Mutating a nanobody against the acetolactate synthase small subunit

The target is the acetolactate synthase small subunit from a Chloroflexota bacterium.

Target sequence: MKVSRNGSRQTIAALVEDRPGVLTRVASLFRRRGYNIESLAVGTTDEQGVSRMTIVVEGTSEVGDQVAKQLDKLIDVINAAVLDSTESIDRELALIKVVARPDQRREILDVAEIFRASVVDLSVSSLIIQITAANETIEALTDNLRPYGILEMVRTGAIALVRGEDTTQVVEFEDDELRRFHMGSGRIPTGQLPHLSD

Starting nanobody, numbered sequentially along the chain: EVQLVESGGGLVQAGGSLRLSCAASGFTFSDNVMYWYRQAPGKEREWVAAIESDGDTEYADSVKGRFTISRDNSKNTVYLQMNSLKPEDTAVYYCNVVIVDDYGIGTDYWGQGTQVTVSS

The two are predicted to dock like this:
């Protein structure tokens, strides 16, 4: 059983083939099922032709399991797994442009230092602060900056990996109970995964 | 090393004018916002004016219309033209820059200050 913060955020990782339209099919699935996406990040992996999606949805662990199962049925998806927040590392980059009156500038610089954020732009009455951190830390920084006035904010969406030696690749996939399994390195077959018996 | 050296302060009658200068070295002057602050006896240091690298300016309400900040990037110098001076403008005036290092840490640098005294 996996427990995220208050059970409200579920992180799913999916390995997908690099084909036009994969994002559209994922988005259509989420639309049809009514899943509430908080973020989606897509990037290439060390394997040619394979990309990784990190998807954060609102919901219980049961919603997360459903999302992973439904994603895994898509033709472009090699595997999909829920990442337990206690057994994974997540990071997101955010840029926050904040009002920084010259008489308040030092306070804001001090807040940035406390959060180990970087100042990447300084203007007469504004600052841009960069942070790469877990969601909770970005939210805390944002809350501390809100009294000054947030002019705009942009976020990449979280990316995540499971801790330790395990990977998010699935060795064998069972229809009714999603289990992590691991395929070796190399080309990932389209559309079909073998079973790992219990 | 970052250095800021103010000059041009002095004693002036109310209604008079002074021009302050700040010579800067040790950083890329043309890339940085330059600031003037002042500190009257017994008071906290307060912001007066700022000038962006592209020349855009901002002023504290108490000095708008009377003070003009400018810069000469070829001389690494920022100026503060102070007109219609009032006794309330009496203070030590400081030049300031915040330099952001490669790690994104902003450090304030200050000059030694120049005294401006406005007599009534």
């Amino acid at each position: 059983m996996k427990v995220s913060r208050n059970g409200s955020r579920q992180t799913i990782a999916a390995l997908v083939e690099d084909r036009p339209g994969v994002l559209t099919r994922v988005a259509s699935l989420f639309r049809r099922r009514g899943y509430n996406i908080e973020s989606l990040a897509v990037g290439t992996t060390d394997e040619q032709g394979v990309s990784r999606m990190t998807i954060v949805v609102e919901g219980t662990s049961e919603v997360g399991d459903q999302v992973a199962k439904q994603l895994d049925k898509l033709i472009d998806v090699i595997n999909a797994a829920v990442l337990d927040s206690t057994e994974s590392i997540d990071r997101e980059l955010a840029l926050i442009k904040v009002v920084a009156r010259p008489d308040q500038r030092r306070e804001i610089l001090d807040v940035a230092e406390i959060f180990r954020a970087s100042v990447v732009d300084l203007s007469v009455s504004s600052l841009i602060i960069q942070i790469t951190a877990a969601n909770e830390t970005i939210e805390a920084l944002t809350d501390n900056l809100r009294p000054y006035g947030i002019l705009e904010m942009v976020r990449t969406g979280a990316i995540a990996l499971v801790r330790g030696e395990d990977t998010t690749q699935v060795v064998e996939f069972e229809d009714d109970e999603l289990r992590r399994f691991h395929m070796g390195s190399g080309r990932i077959p389209t559309g079909q995964l073998p079973h790992l018996s219990d | 090393e970052v250095q800021l050296v103010e000059s041009g302060g002095g004693l002036v009658q109310a209604g008079g004018s002074l021009r302050l200068s700040c010579a800067a070295s040790g950083f890329t002057f043309s890339d940085n916002v330059m600031y003037w602050y002042r500190q009257a006896p017994g008071k906290e240091r307060e912001w007066v004016a700022a000038i962006e690298s592209d020349g855009d300016t901002e002023y504290a309400d108490s000095v708008k219309g009377r003070f003009t900040i400018s810069r000469d990037n070829s001389k690494n110098t920022v100026y503060l033209q102070m007109n219609s001076l009032k006794p309330e403008d009496t203070a030590v005036y400081y030049c300031n820059v915040v330099i952001v290092d490669d790690y994104g840490i902003g450090t304030d640098y200050w000059g030694q200050g120049t005294q401006v005294t406005v007599s009534s």

All structures and binding outcomes here are computed predictions, and none comes from an experiment.

The first mutant, E52Y, is a predicted regression from the starting design, which serves as the parent. In the parent, E52 of CDR2 lies against target S123 and V124 and hydrogen bonds to the V124 backbone. The tyrosine mutant cannot be placed reliably on the target. A rigid ring may be unable to reproduce that bond in the space available.

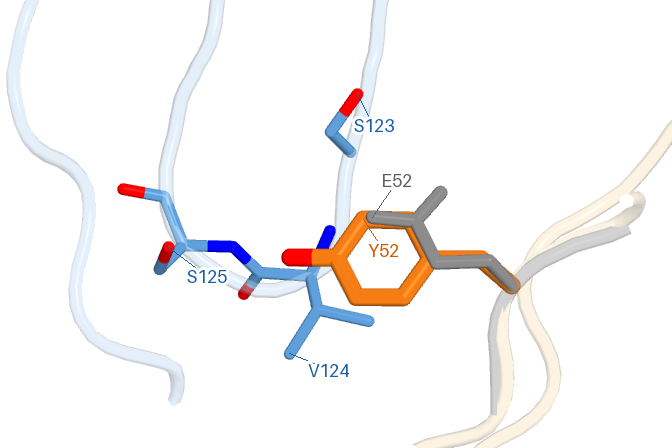
E52Y laid onto the parent's pose near target S123, V124 and S125, with the old side chain gray, the new one orange and target residues blue. Dashes in these pictures mark polar contacts in a single prediction; the text follows the consensus of the predictions, so the two can differ.

For the E52R mutant, the interface is predicted to bind worse, again with no dependable pose. Arginine is flexible, but it is longer than glutamate and donates hydrogen bonds where glutamate accepts them. Together with the tyrosine result, this suggests that the V124 backbone is best met by a compact acceptor.

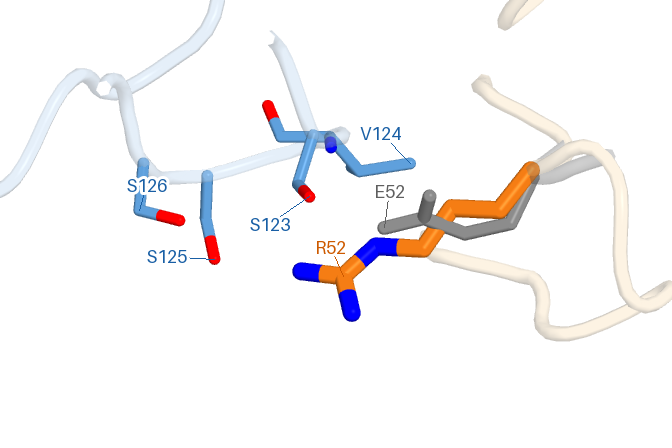
E52R laid onto the parent's pose, with target S123 through S126.

Predicted binding after A50W is reduced. A50, also in CDR2, rests its methyl group on target V124, and with tryptophan the model finds no convincing complex. Where an alanine already reaches the target, there is probably no room for an indole.

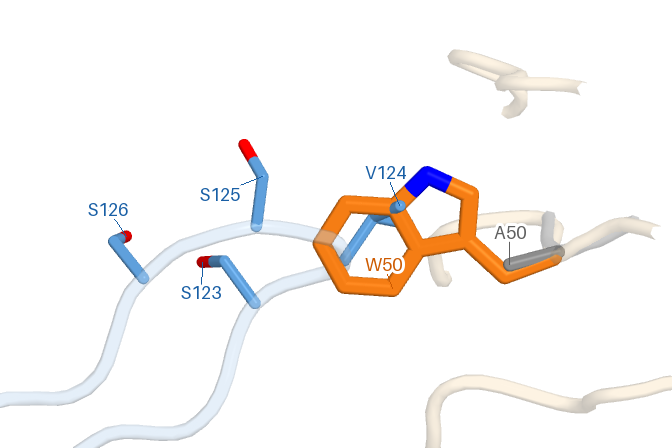
A50W laid onto the parent's pose, with target S123 through S126.

It would seem that D108T leaves predicted affinity lower. D108 of CDR3 forms salt bridges with two arginines on a target helix, R105 and R106. The mutant's pose is uncertain, but a neutral threonine cannot form either bridge, which is the likely cost.

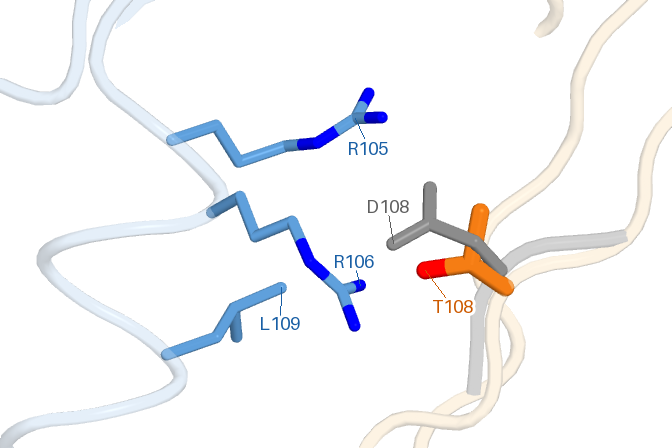
D108T laid onto the parent's pose, with target R105, R106 and L109.

The CDR3 double mutant I105F/G106V is a computed step down from the parent. The nanobody's I105 leans on target E113, which its G106 only grazes. Both mutations add bulk beside the helix, and the mutant has no trustworthy pose. Crowding or lost loop flexibility could be responsible, and the two mutations cannot be judged separately.

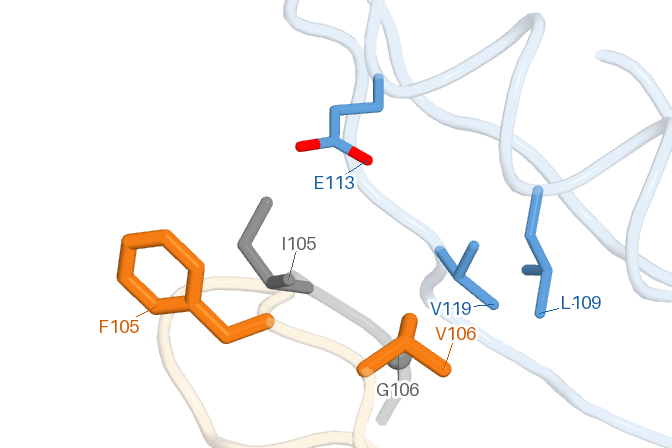
I105F/G106V, with target L109, E113 and V119.

With V98E, the modelled interface binds worse. V98 of CDR3 nestles among target R105, L109 and L122, and the glutamate mutant does not settle into a clear pose. Although an arginine is close by, the two leucines make this a largely nonpolar site, where burying a charge is probably expensive.

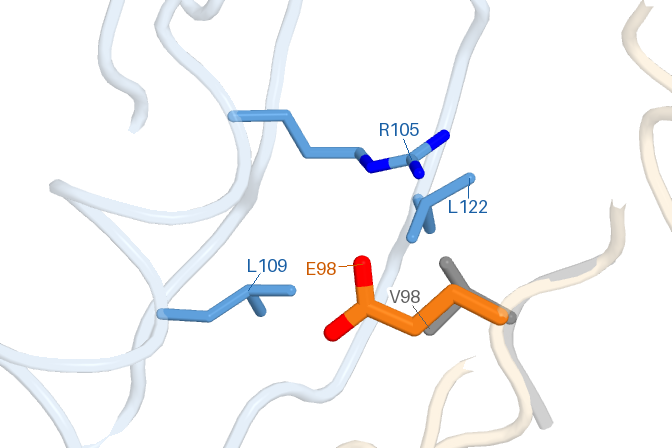
V98E laid onto the parent's pose, with target R105, L109 and L122.

Predicted binding after V100I/Y103G, both in CDR3, is improved. Position 100 contacts target V119 before and after, and position 103 keeps its backbone hydrogen bond to target S118, a bond that needs no side chain. The contacts therefore do not explain the gain. Isoleucine may cover V119 better, or glycine may relax the loop. This mutant becomes the parent.

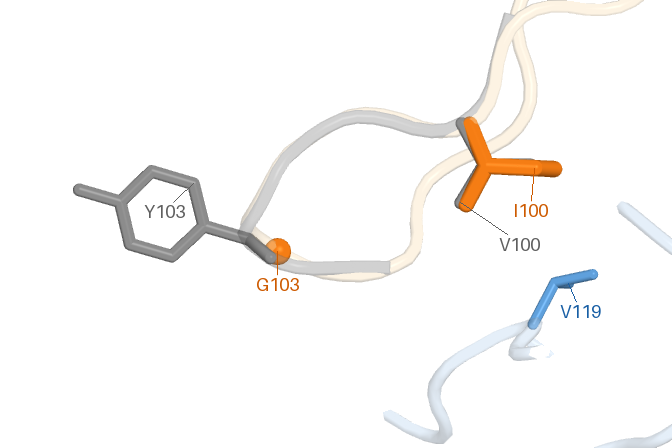
V100I/Y103G, with target V119.

E52T/V98T appears to leave computed affinity lower. T52 loses the glutamate's bond to the target V124 backbone and its contact with S123, and only brushes V124. T98 stays against target L122 and hydrogen bonds to R105, where valine simply rested against it. The nanobody's V33 also loses contact with L122. The new bond evidently does not make up for the losses, though either mutation could be at fault.

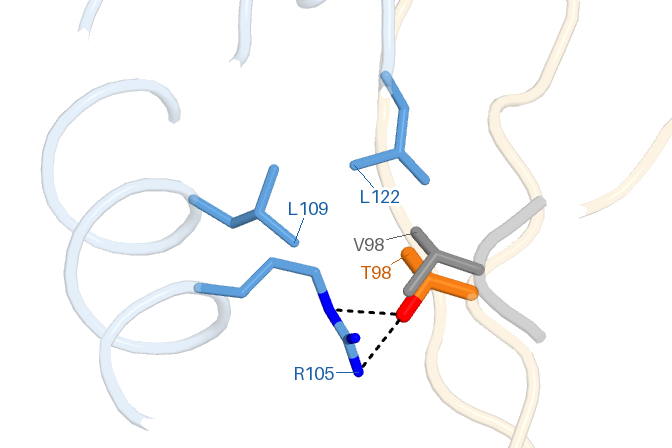
V98T from the double mutant, with target R105, L109 and L122.

Y35F, in CDR1, brings no predicted change from the parent. Y35 lies against target P102, R105 and L122 and hydrogen bonds to R105. Phenylalanine gives up the bond, keeps the other contacts and adds one with V124. Either the hydroxyl contributes little or the extra packing offsets it. The parent keeps its tyrosine.

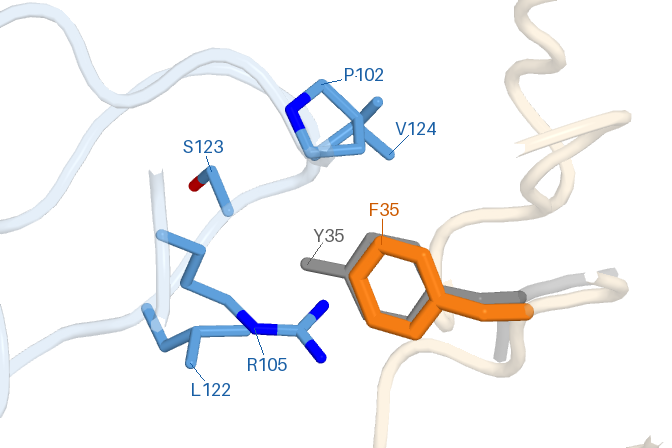
Y35F, with target P102, R105, L122, S123 and V124.

For Y35T/D56S, the interface is predicted to bind better. T35 hydrogen bonds to target R105 but gives up the ring's packing. In CDR2, D56 has no steady contact, while S56 just reaches target V124. Elsewhere, framework W47 gains contact with target D103, and the nanobody's D108 loses its salt bridge to R105. A smaller residue at 35 may let the nanobody settle differently, but removing the charge at 56 could matter too. Both mutations are carried into the new parent.

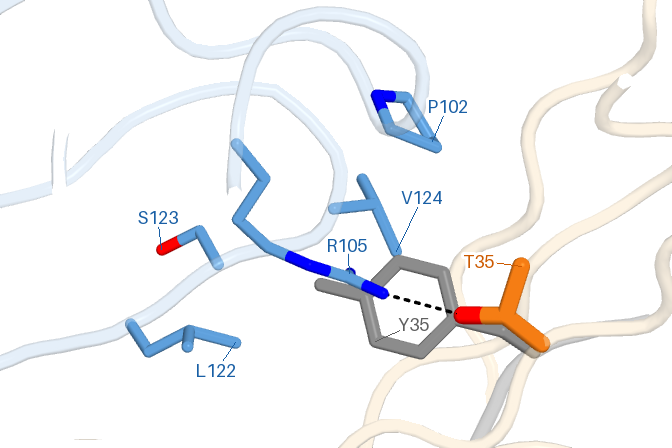
Y35T from the double mutant, with target P102, R105, L122, S123 and V124.

Modelled binding after E58D/V98I is reduced. D58 in CDR2 touches target V124 as the glutamate does, and I98 meets target R105, L109 and L122 as the valine does. With the same partners on both sides, the contacts offer no explanation. The shorter acid or the larger hydrophobe may fit less well.

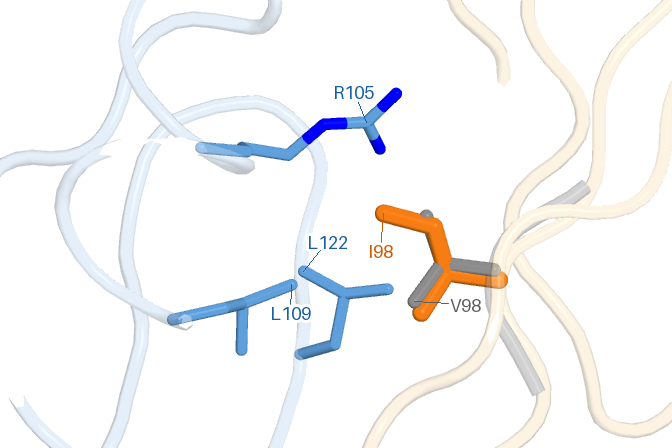
V98I from the double mutant, with target R105, L109 and L122.

It seems that E52S/G106S lowers predicted affinity. Like threonine, S52 loses the bond to the target V124 backbone and makes only glancing contact. In this parent, the nanobody's G106 hydrogen bonds through its backbone to target R106. S106 also bonds to that arginine and touches L109, but neighbouring I105 comes away from target E113. Both loops thus give up a contact.

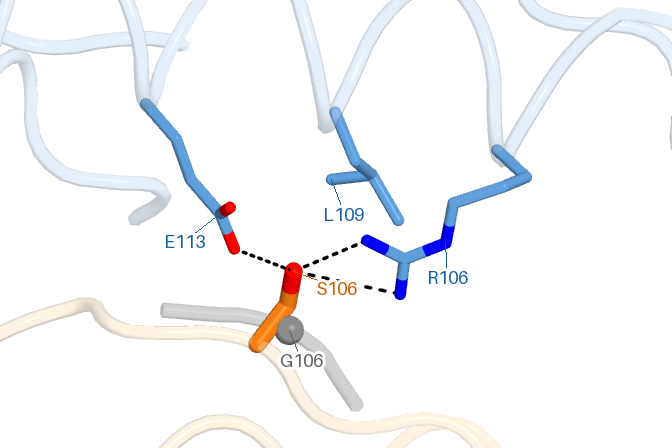
G106S from the double mutant, with target R106, L109 and E113.

G106S alone is a large predicted regression from the parent. The serine touches target L109, but the bond to target R106 is gone. The nanobody's V98 loses L109, and its I105 again loses E113. Even a small side chain here seems to displace CDR3 from the helix, which also fits the earlier mutant containing G106V. Why the drop is milder alongside E52S is unclear, although that double mutant does retain a bond to R106.

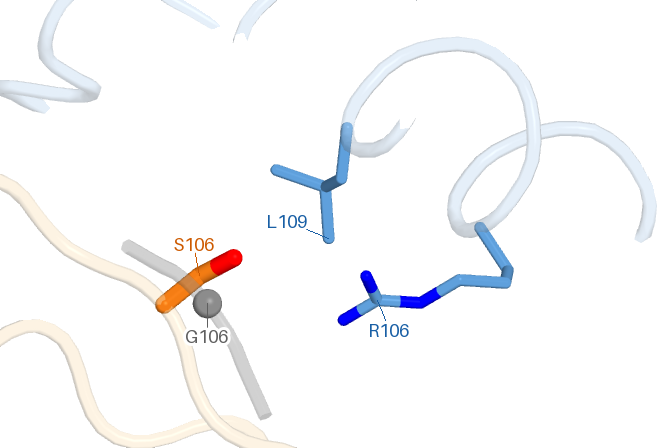
G106S, with target R106 and L109.

For E58L, the computed interface binds better. E58 contacts only target V124, whereas leucine reaches both V124 and P102. A nonpolar side chain plausibly suits the space between a valine and a proline better than a carboxylate does. As a single mutation, it can take the credit, and it joins the parent.

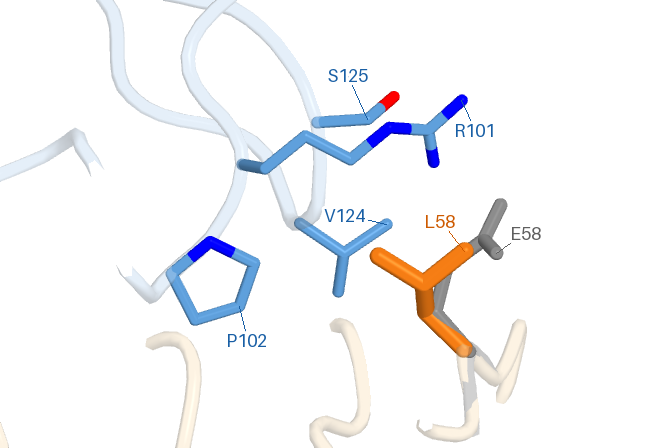
E58L, with target R101, P102, V124 and S125.

Predicted binding after I51L/L58K is reduced. Position 51 of CDR2 skims target V124 with either side chain, while K58 leaves P102 and V124 to lie against target S125. Losing the leucine's nonpolar contacts is the likelier cause, though I51L is not tested alone. The parent stays as it is.

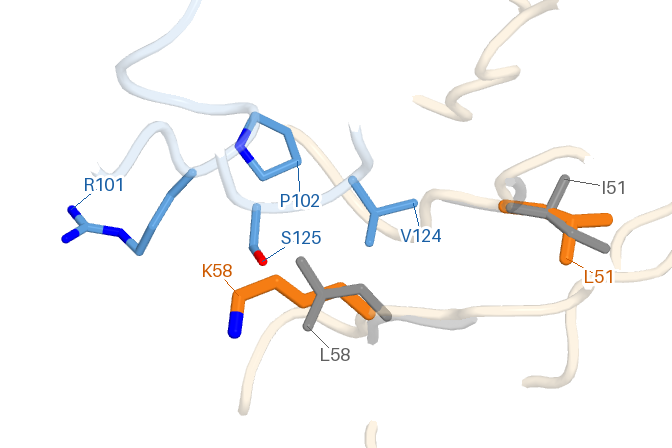
I51L/L58K, with target R101, P102, V124 and S125.

The best design overall is Y35T/D56S/E58L/V100I/Y103G. It is predicted to bind far better than the starting nanobody, with moderate confidence in the modelled interface.

Final sequence: EVQLVESGGGLVQAGGSLRLSCAASGFTFSDNVMTWYRQAPGKEREWVAAIESDGSTLYADSVKGRFTISRDNSKNTVYLQMNSLKPEDTAVYYCNVVIIDDGGIGTDYWGQGTQVTVSS

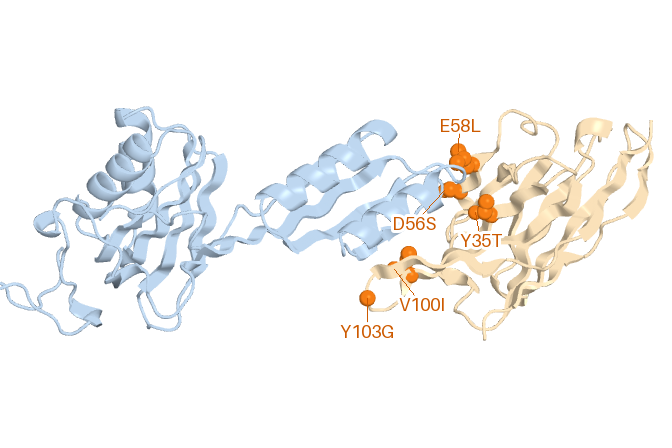
The final complex, with the target pale blue, the nanobody pale orange and side chains that differ from the start as orange spheres.

The predictions favor a nanobody that covers target P102, L109, V119, L122 and V124 with closely fitted nonpolar side chains. On the nanobody, that means V33 and a small A50 near V124, leucine at 58 across P102 and V124, valine at 98 against L109 and L122, and isoleucine at 100 against V119 and L122. Framework W47 and Y37, never mutated here, meet P102 through packing and a backbone hydrogen bond respectively.

The favored polar contacts are glutamate at 52 for the target V124 backbone and aspartate at 108 for target R106. Position 35 needs no ring, as threonine, introduced together with S56, bonds to target R105. CDR3 also binds through its own backbone, with G103, G104 and G106 bonding to target S118, V119 and R106, while I105 rests on target E113.

The predictions disfavor great bulk at nanobody position 50, a large replacement for E52, an acid at 98, loss of the charge at 108 and, most sharply, serine in place of G106. Short polar residues at 52, threonine or isoleucine at 98, and aspartate or lysine at 58 also look unpromising, though each appears only within a double mutant.